# Editing a minibinder against RimP

The target is ribosome maturation factor RimP from a Marinimicrobia bacterium.

Target sequence: MDTIKNIIENFVPEDITIIEYNDFSNSGRFKIVIDGENNVDLNTTSSIAKNIKKSKLVNEMFPDGVQLEITSPGIDSKLIFPFQYKKNINRMLKIATYKSEKSFNAKLVSATDTSIKIKFDNGNSTKLDYKEIDSANVIIKI

Starting binder: SSLEEELEKILKKKGMKLKIESEDGDDDDDDDPRGTIEIFSSKKDDGKIYLLMYDFKKKKVDKVLKSLIKRFKQ

This is the structural model for those sequences.
Amino acid sequence: MDTIKNIIENFVPEDITIIEYNDFSNSGRFKIVIDGENNVDLNTTSSIAKNIKKSKLVNEMFPDGVQLEITSPGIDSKLIFPFQYKKNINRMLKIATYKSEKSFNAKLVSATDTSIKIKFDNGNSTKLDYKEIDSANVIIKI
Amino acid sequence: SSLEEELEKILKKKGMKLKIESEDGDDDDDDDPRGTIEIFSSKKDDGKIYLLMYDFKKKKVDKVLKSLIKRFKQ
Repeated sequence: MDTIKNIIENFVPEDITIIEYNDFSNSGRFKIVIDGENNVDLNTTSSIAKNIKKSKLVNEMFPDGVQLEITSPGIDSKLIFPFQYKKNINRMLKIATYKSEKSFNAKLVSATDTSIKIKFDNGNSTKLDYKEIDSANVIIKI
Repeated sequence: SSLEEELEKILKKKGMKLKIESEDGDDDDDDDPRGTIEIFSSKKDDGKIYLLMYDFKKKKVDKVLKSLIKRFKQ
């Protein structure tokens, strides 16, 4: 049996990922965070919401209607998935690993499906597996 | 309506926009027309998108507006 989440995933374009999801125990309320390799705009977000609202299954399960809260993260939000790192190559990141209490800054040189390569100010490079990374955020210069 | 104006005023202080749509003239034999409220913002400085789409039976519009006023007043 398909879950409501699986149904909602069908309305999300292939280049967009649901990075947070809450259906509040099938209450008819949905809180969804989406992100993609390209920036998500309001028109795309609205189209996703309209398609979910119009779907036969959603109308059958929630005949009184639904409440869809759909957001996309800002540029300084935490990087979670490899595609988020891949779109931020050459940016400076603030990184915290599980091995260390101190965060550090480094330039993102490359990103694969399992790891990133970073470069420190001294020119040294290292590889970090995503599993080692507690948090990473793009540093926005003013 | 006075409720719609109140909600729009609250949302404007938060940098958000309001769009209300309703079904009219549907010739389906079910007479429960629906309405939709969209509350949205798009922040240029960080690219953050917010959309709330609230779908409801049209006869419940005042209840929905009161609920949203309560939600966004805080």

All structures here are computed models, and the binding outcomes are predictions drawn from them, not measurements.

## Y54Q

Q: What does Y54Q, in the binder's third strand, do to the starting design?

A: Predicted affinity rises, and this becomes the best design so far. Tyr54 only rests against target Gln67, whereas Gln54 also hydrogen-bonds to it, probably a better match for a polar neighbor. Binder Glu23 also gains a salt bridge to target Lys53.

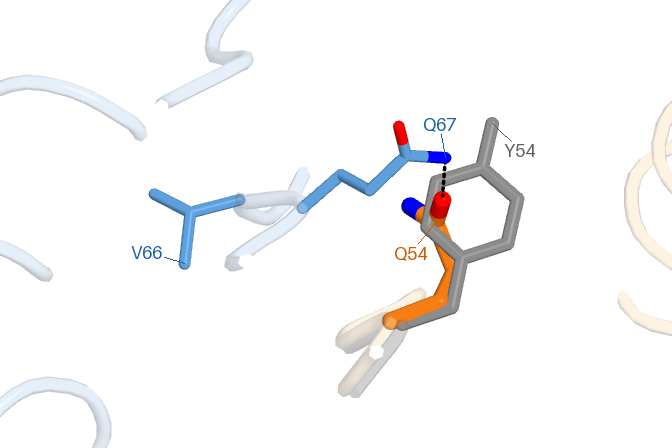
Y54Q near target Val66 and Gln67, with the old side chain gray, the new one orange and target residues blue. Only one of the repeated predictions is pictured each time, with dashes for its possible hydrogen bonds; only those that persist from model to model count as bonds in the text.

## F40W, K48R, I49W, L68Y

Q: How does a mutant with the larger side chains of F40W, K48R, I49W and L68Y compare?

A: It ranks lower and is dropped. Trp40 still touches target Leu42, Arg48 loses target Pro73, and Tyr68 hydrogen-bonds to target Gln67. In the loop, Trp49 leaves target Asp41 and Leu42 for Ile34, Val40, Ile70 and Thr71. More contact need not mean a better fit.

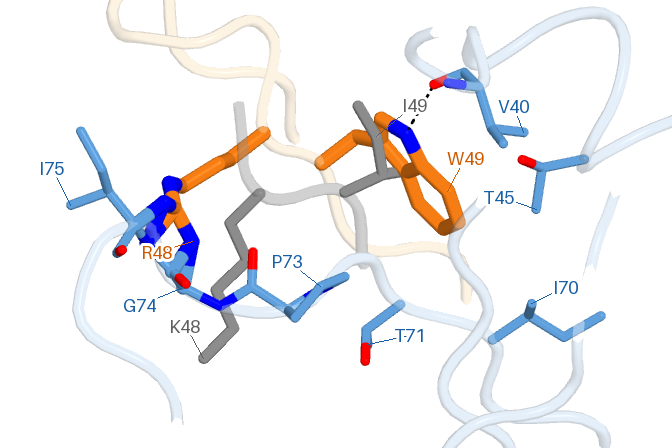
I49W and K48R with target Val40, Thr45, Ile70, Thr71, Pro73 and Gly74.

## I49V, L51F, M53L

Q: What follows from the hydrophobic exchanges I49V, L51F and M53L, in and just before the third strand?

A: The modelled interface improves, and all three edits are carried forward. Val49 and Leu53 keep their predecessors' contacts, while Phe51 extends beyond target Thr45 and Ser46 to Leu42 and Ala49. Fuller coverage of this target helix may outweigh the loss of binder Glu23's salt bridge, though no edit is tested alone.

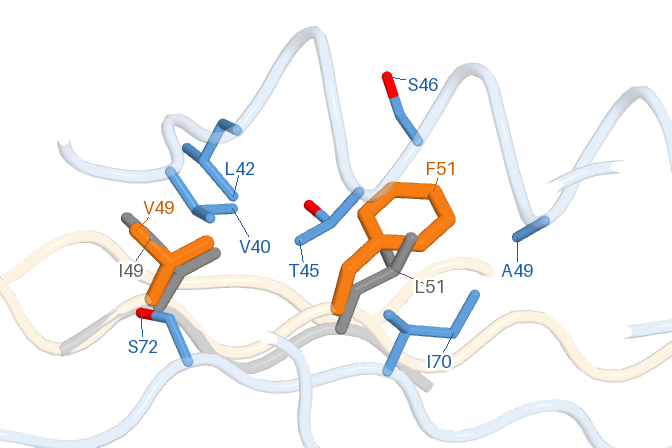
I49V and L51F with target Leu42, Thr45, Ser46, Ala49, Ile70 and Ser72.

## D30E, K44L, V61L, R71Q

Q: What about D30E and K44L in loops, with V61L and R71Q in the second helix?

A: This mutant ranks higher and becomes the best design so far. Only position 71 steadily contacts the target. Arg71 forms a salt bridge with target Glu69 but lies near positive Arg29 and Lys31. Gln71 gives up the bridge and keeps the hydrogen bond to target Gln67. Reduced repulsion may contribute, as may the return of binder Glu23's salt bridge.

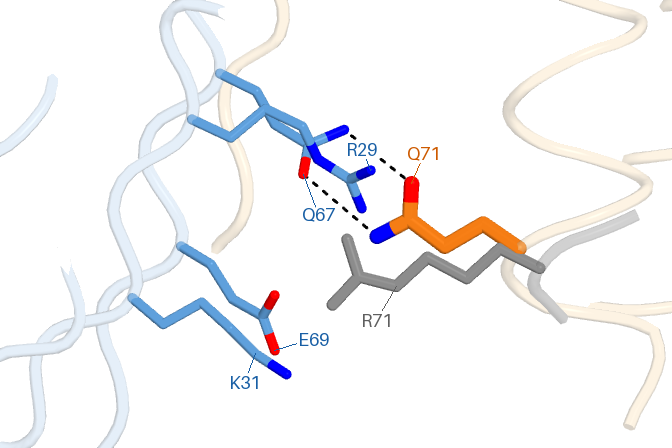
R71Q with target Arg29, Lys31, Gln67 and Glu69.

## S42N, K48E, F51Y, D55N

Q: How does the binder respond to S42N, K48E, F51Y and D55N?

A: Predicted affinity falls sharply, so the edits are discarded. The binder shifts, and Tyr51 meets target Glu69, abandoning the helix and the backbone bond to Ile70 that Phe51 holds. Binder Phe40 and Asn42 lose target Leu42, Glu48 moves to target Asn39, and Asn55 loses target Lys53. The added hydroxyl may suit the helix poorly.

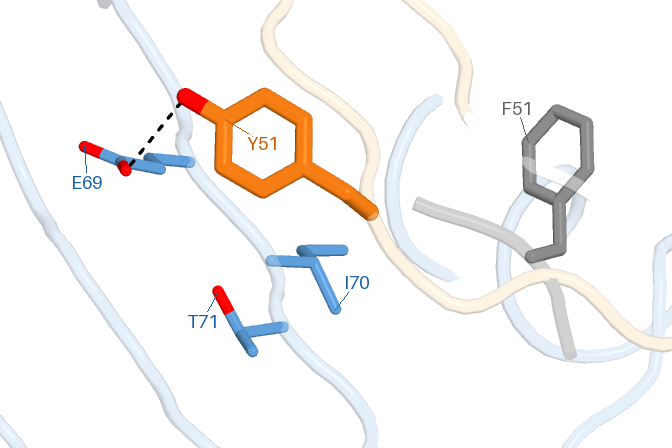
F51Y with target Glu69, Ile70 and Thr71, the earlier binder overlaid on the mutant's pose.

## S41Q, K48L, Y50F, K57N

Q: Where does the mutant with S41Q, K48L, Y50F and K57N rank?

A: Below the best design so far, which stays. Phe50 still lies against target Glu69 and Thr71 but lacks the hydroxyl that bonds to Glu69. Uncharged Asn57 loses the salt bridge to target Asp64. These losses plausibly matter most, since Leu48 retains target Gly74 and position 41 has little contact to lose.

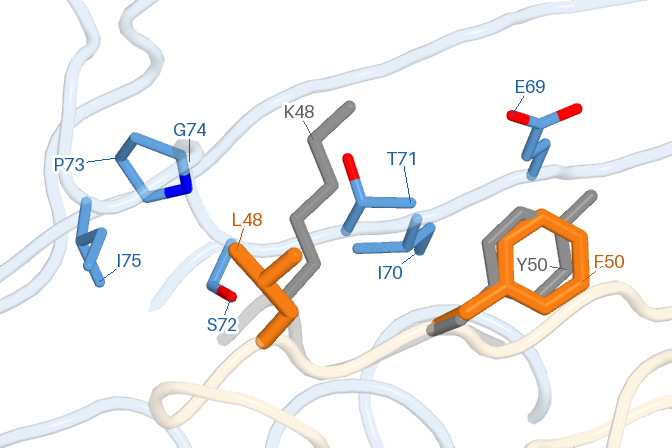
Y50F and K48L along target Glu69 to Ile75.

## K48R, D55S, Q71K

Q: What is the effect of combining K48R, D55S and Q71K?

A: The set is predicted to be harmless but no help, and is not kept. Arg48 adds target Pro73. Ser55 loses target Gly65 but adds a hydrogen bond to the Val66 backbone. Lys71 trades the bond to target Gln67 for a salt bridge with Glu69. Gains and losses may cancel.

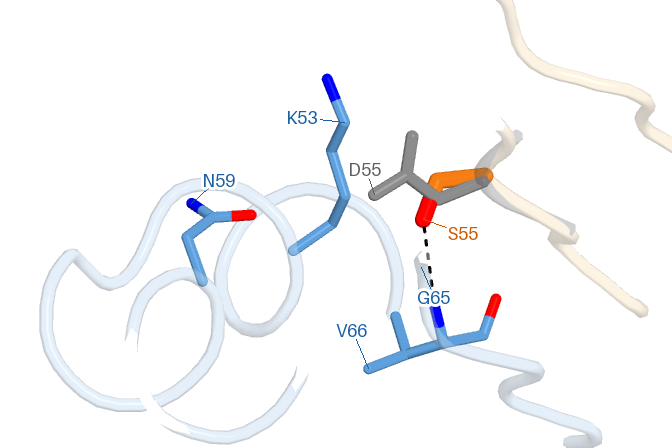
D55S with target Lys53, Asn59, Gly65 and Val66.

## V49Q, Y50W, Q54N, Q71D

Q: How do V49Q, Y50W, Q54N and Q71D fare together?

A: The modelled interface deteriorates, and none is retained. Trp50 preserves the tyrosine's contacts, but polar Gln49 loses target Leu42 and Asp71 loses target Gln67. In the best design so far, Gln54 also bonds to the target's Val66 backbone, which the shorter Asn54 apparently cannot reach.

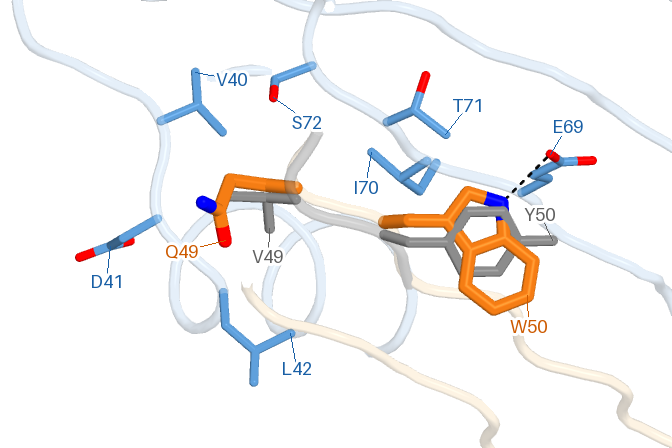
V49Q and Y50W with target Asp41, Leu42, Glu69, Thr71 and Ser72.

## F51L, L53E, Q54Y

Q: What happens when the third strand takes F51L, L53E and Q54Y?

A: The mutant ranks far lower and is set aside. No reliable complex emerges, so explanations are tentative. Two edits undo earlier changes, and Glu53 puts a charge where leucine lies against target Ala49, Lys50 and Lys53. Those lysines may offer their hydrocarbon stems here more than their charges.

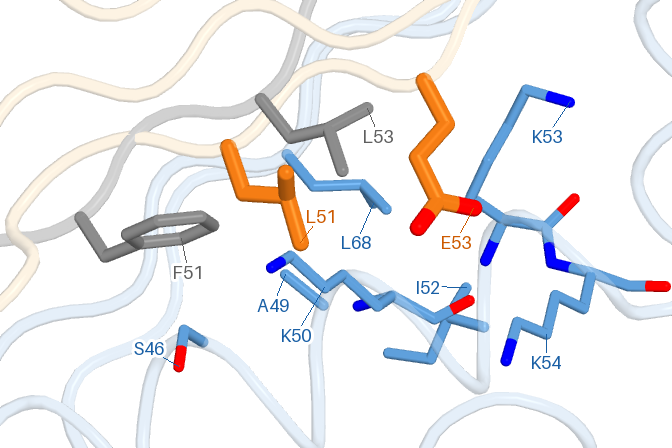
F51L and L53E overlaid on the earlier design's pose, near target Ser46, Ala49, Lys50 and Lys53.

## E23R, F40D, L52Y, Q54E

Q: What comes of E23R, F40D, L52Y and Q54E?

A: They are predicted to be very harmful and are rejected. The binder's placement is too uncertain to read contacts. Arg23 could repel target Lys53, Asp40 replaces a ring that rests on target Leu42, and Glu54 lacks glutamine's hydrogen-bond donor. Tyr52 also adds bulk.

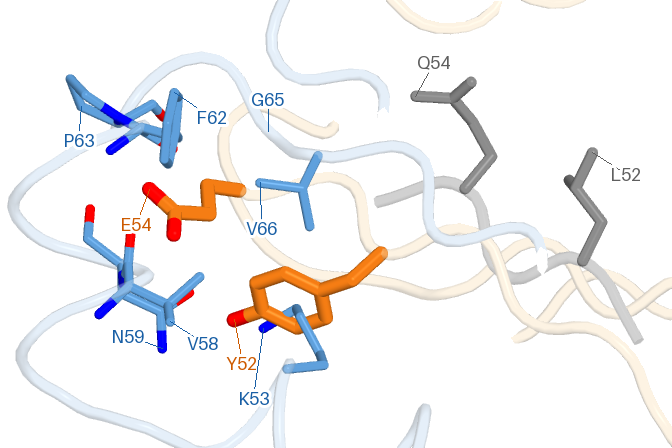
L52Y and Q54E overlaid on the earlier design's pose, with target Lys53, Asn59, Gly65 and Val66.

## I10V, S42D, L52I, Q71R

Q: How does the mutant carrying I10V, S42D, L52I and Q71R compare?

A: Predicted affinity falls steeply, and the best design so far stands. The model cannot place this binder with confidence. Previously, Ser42 touches target Leu42, Leu52 covers target Gln67 and Glu69, and Ile10 makes no steady contact. Arg71 occurs in earlier designs that dock, so the contacts leave a drop this large unexplained.

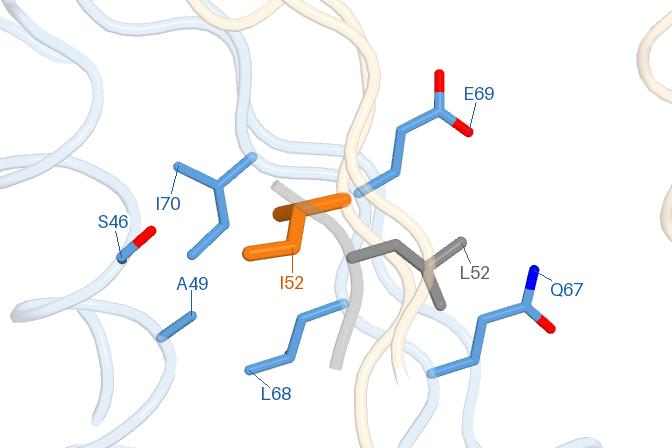
L52I with target Ser46, Ala49 and Gln67 to Ile70.

## E38M, S42D, K48L, Q71D

Q: What do E38M, S42D, K48L and Q71D do?

A: The mutant ranks lower and is not adopted. Met38, in the second strand, cannot keep glutamate's salt bridge to target Lys50. Asp71 loses target Gln67, Leu48 only grazes the target loop around Gly74, and Asp42 keeps target Leu42. The lost polar links are plausible causes.

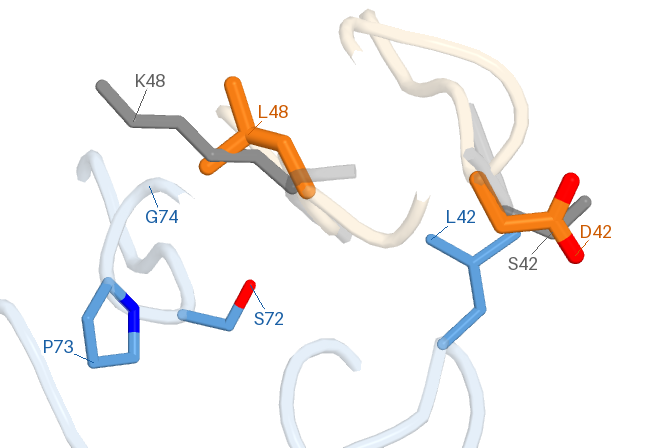
K48L and S42D with target Leu42, Ser72, Pro73 and Gly74.

## F40I, F51L, L53A

Q: What is the result of the smaller side chains in F40I, F51L and L53A?

A: The modelled interface deteriorates greatly, so these edits are dropped. Ile40 hardly reaches target Leu42, Leu51 loses target Leu42 and Ala49, and Ala53 loses all of leucine's packing. Backbone bonds to target Leu68 and Ile70 survive, suggesting that strand pairing needs the support of side chains covering the helix.

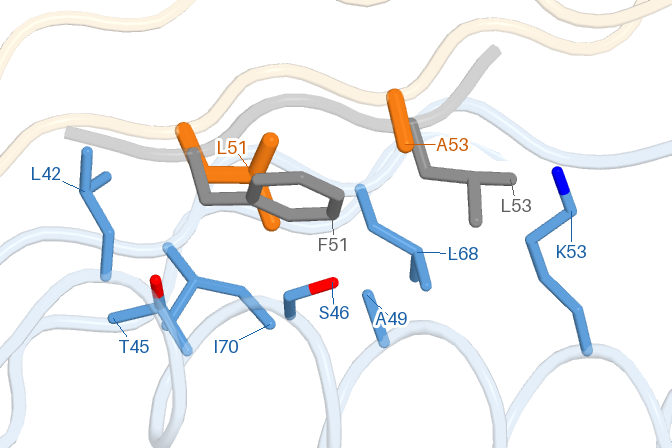
F51L and L53A with target Leu42, Thr45, Ser46, Ala49, Lys53, Leu68 and Ile70.

## E23D, L52A, D55N

Q: Where do E23D, L52A and D55N leave the design?

A: The mutant ranks far lower and is discarded. Asp23 keeps the salt bridge to target Lys53, but Asn55 no longer touches that lysine. Ala52 loses target Gln67, and binder Gln54 loses its bond to target Val66. A looser fit along the strand may be responsible.

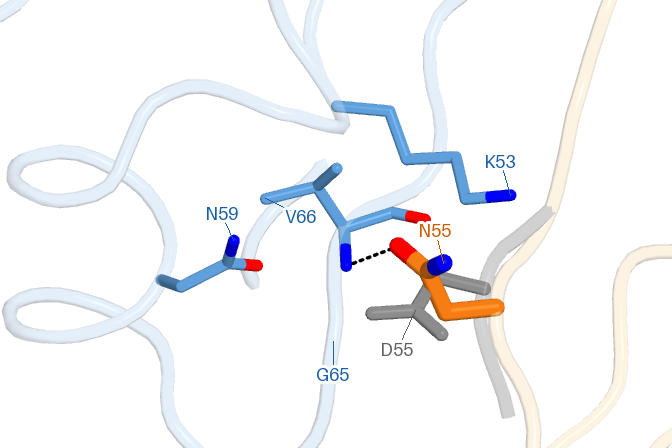
D55N with target Lys53, Asn59, Gly65 and Val66.

## E38L, F40M, D55M

Q: How does the design fare with E38L, F40M and D55M?

A: These edits are predicted to be harmful and are left behind. Leu38 forfeits the salt bridge to target Lys50, a possible cause. Met40 retains target Leu42, and Met55 lies against target Lys53 and Val66. Binder Phe51 and Leu53 also lose some helix contact, which new contacts elsewhere seem not to offset.

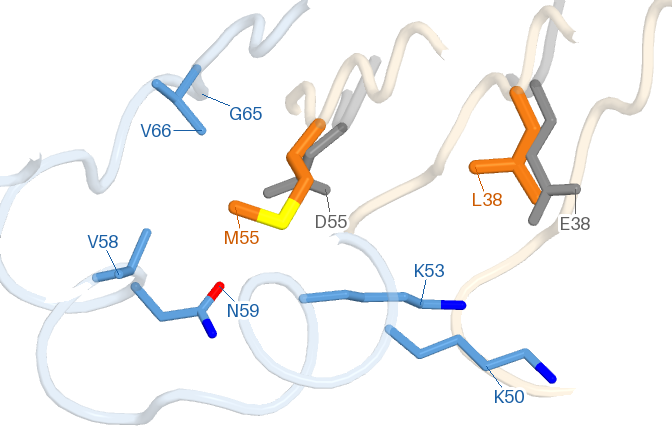
D55M and E38L with target Lys50, Lys53, Gly65 and Val66.

## T36L, K48L, V49I

Q: What changes with T36L, K48L and V49I?

A: Predicted affinity falls, and the mutant is not kept. Leu36 meets target Lys53 more closely and Ile49 adds target Thr45. However, Leu48 only skims the target loop, and binder Asp46 loses its backbone bond to target Ile75. Weaker loop contact may outweigh the added packing.

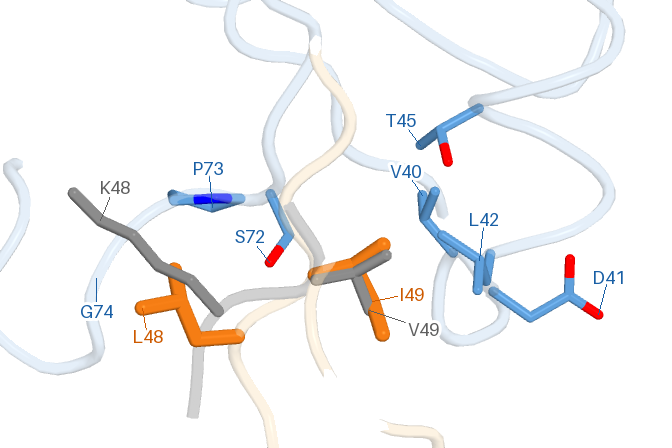
V49I and K48L with target Asp41, Leu42, Thr45 and Ser72 to Gly74.

## D46Q, F51D, L53H, K57R

Q: How do D46Q, F51D, L53H and K57R affect the ranking?

A: The mutant ranks far lower and is rejected. No dependable binding geometry is found. Asp51 and His53 replace the hydrophobic residues facing the target helix, where burying polar groups is probably costly. The effects of Gln46 and Arg57 cannot be separated out.

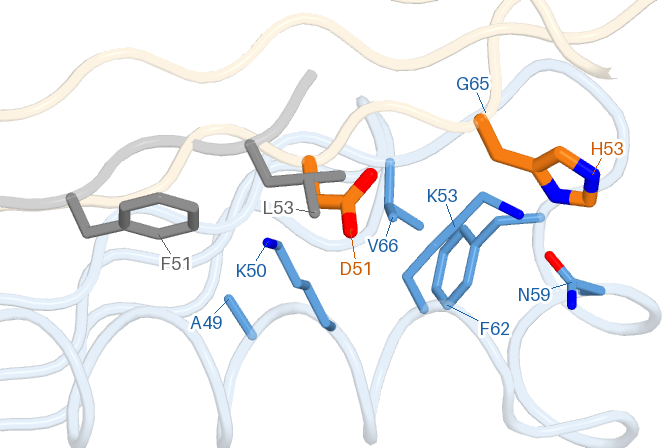
F51D and L53H overlaid on the earlier design's pose, with target Ala49, Lys50, Lys53 and Val66.

## Y50T, L52Y, K57A

Q: What is predicted for Y50T, L52Y and K57A?

A: The modelled interface deteriorates, leaving the best design so far unchanged. Thr50 hydrogen-bonds to target Thr71 but loses Glu69, Tyr52 loses target Gln67, and Ala57 gives up the salt bridge to target Asp64. The new bond apparently does not compensate.

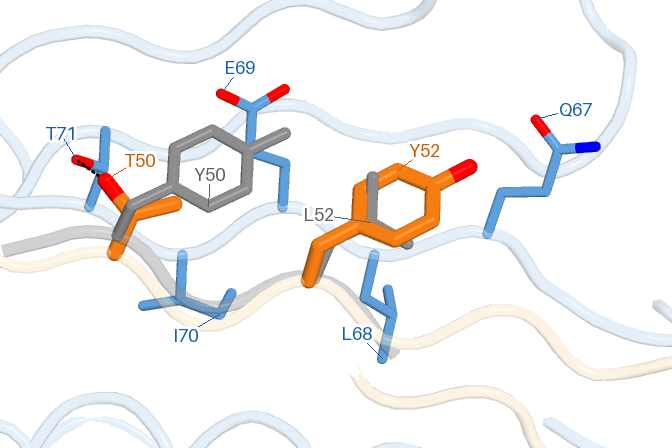
Y50T and L52Y along target Gln67 to Thr71.

## The resulting design

The overall best carries D30E, K44L, I49V, L51F, M53L, Y54Q, V61L and R71Q. It ranks far above the start, and its interface is predicted with confidence.

Final binder: SSLEEELEKILKKKGMKLKIESEDGDDDDEDDPRGTIEIFSSKLDDGKVYFLLQDFKKKKLDKVLKSLIKQFKQ

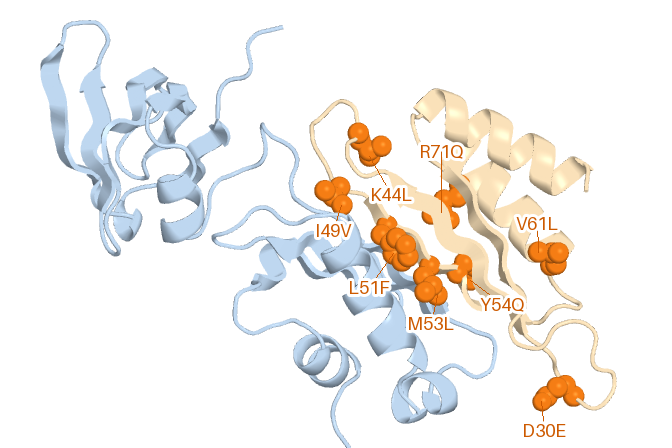
The whole final complex, with the target pale blue, the binder pale orange and side chains that differ from the start as orange spheres.

## What RimP wants from a binder

Most edits come in groups, so preferences at single positions are inferences. The predictions favor a binder that pairs its backbone at positions 49, 51, 53 and 55 with target Ser72, Ile70, Leu68 and Val66. They also favor hydrophobic cover over the adjoining target helix, from binder Phe51 and Leu53, supported by Phe40 and a compact Val49.

On the strand's other face, binder Tyr50, Leu52 and Gln54 suit target Glu69 and Gln67, with Gln71 bonding to Gln67 from the binder's helix. Around the edges, the predictions favor binder Glu23, Glu38 and Lys57 opposite target Lys53, Lys50 and Asp64. Lysine or arginine at binder position 48, and aspartate or serine at 55, appear acceptable.

The predictions argue against small or polar replacements at binder positions 51 and 53, replacing Leu52, or removing the edge salt bridges. Leu48, Asn55 and Asp71 also appear only in lower-ranking binders.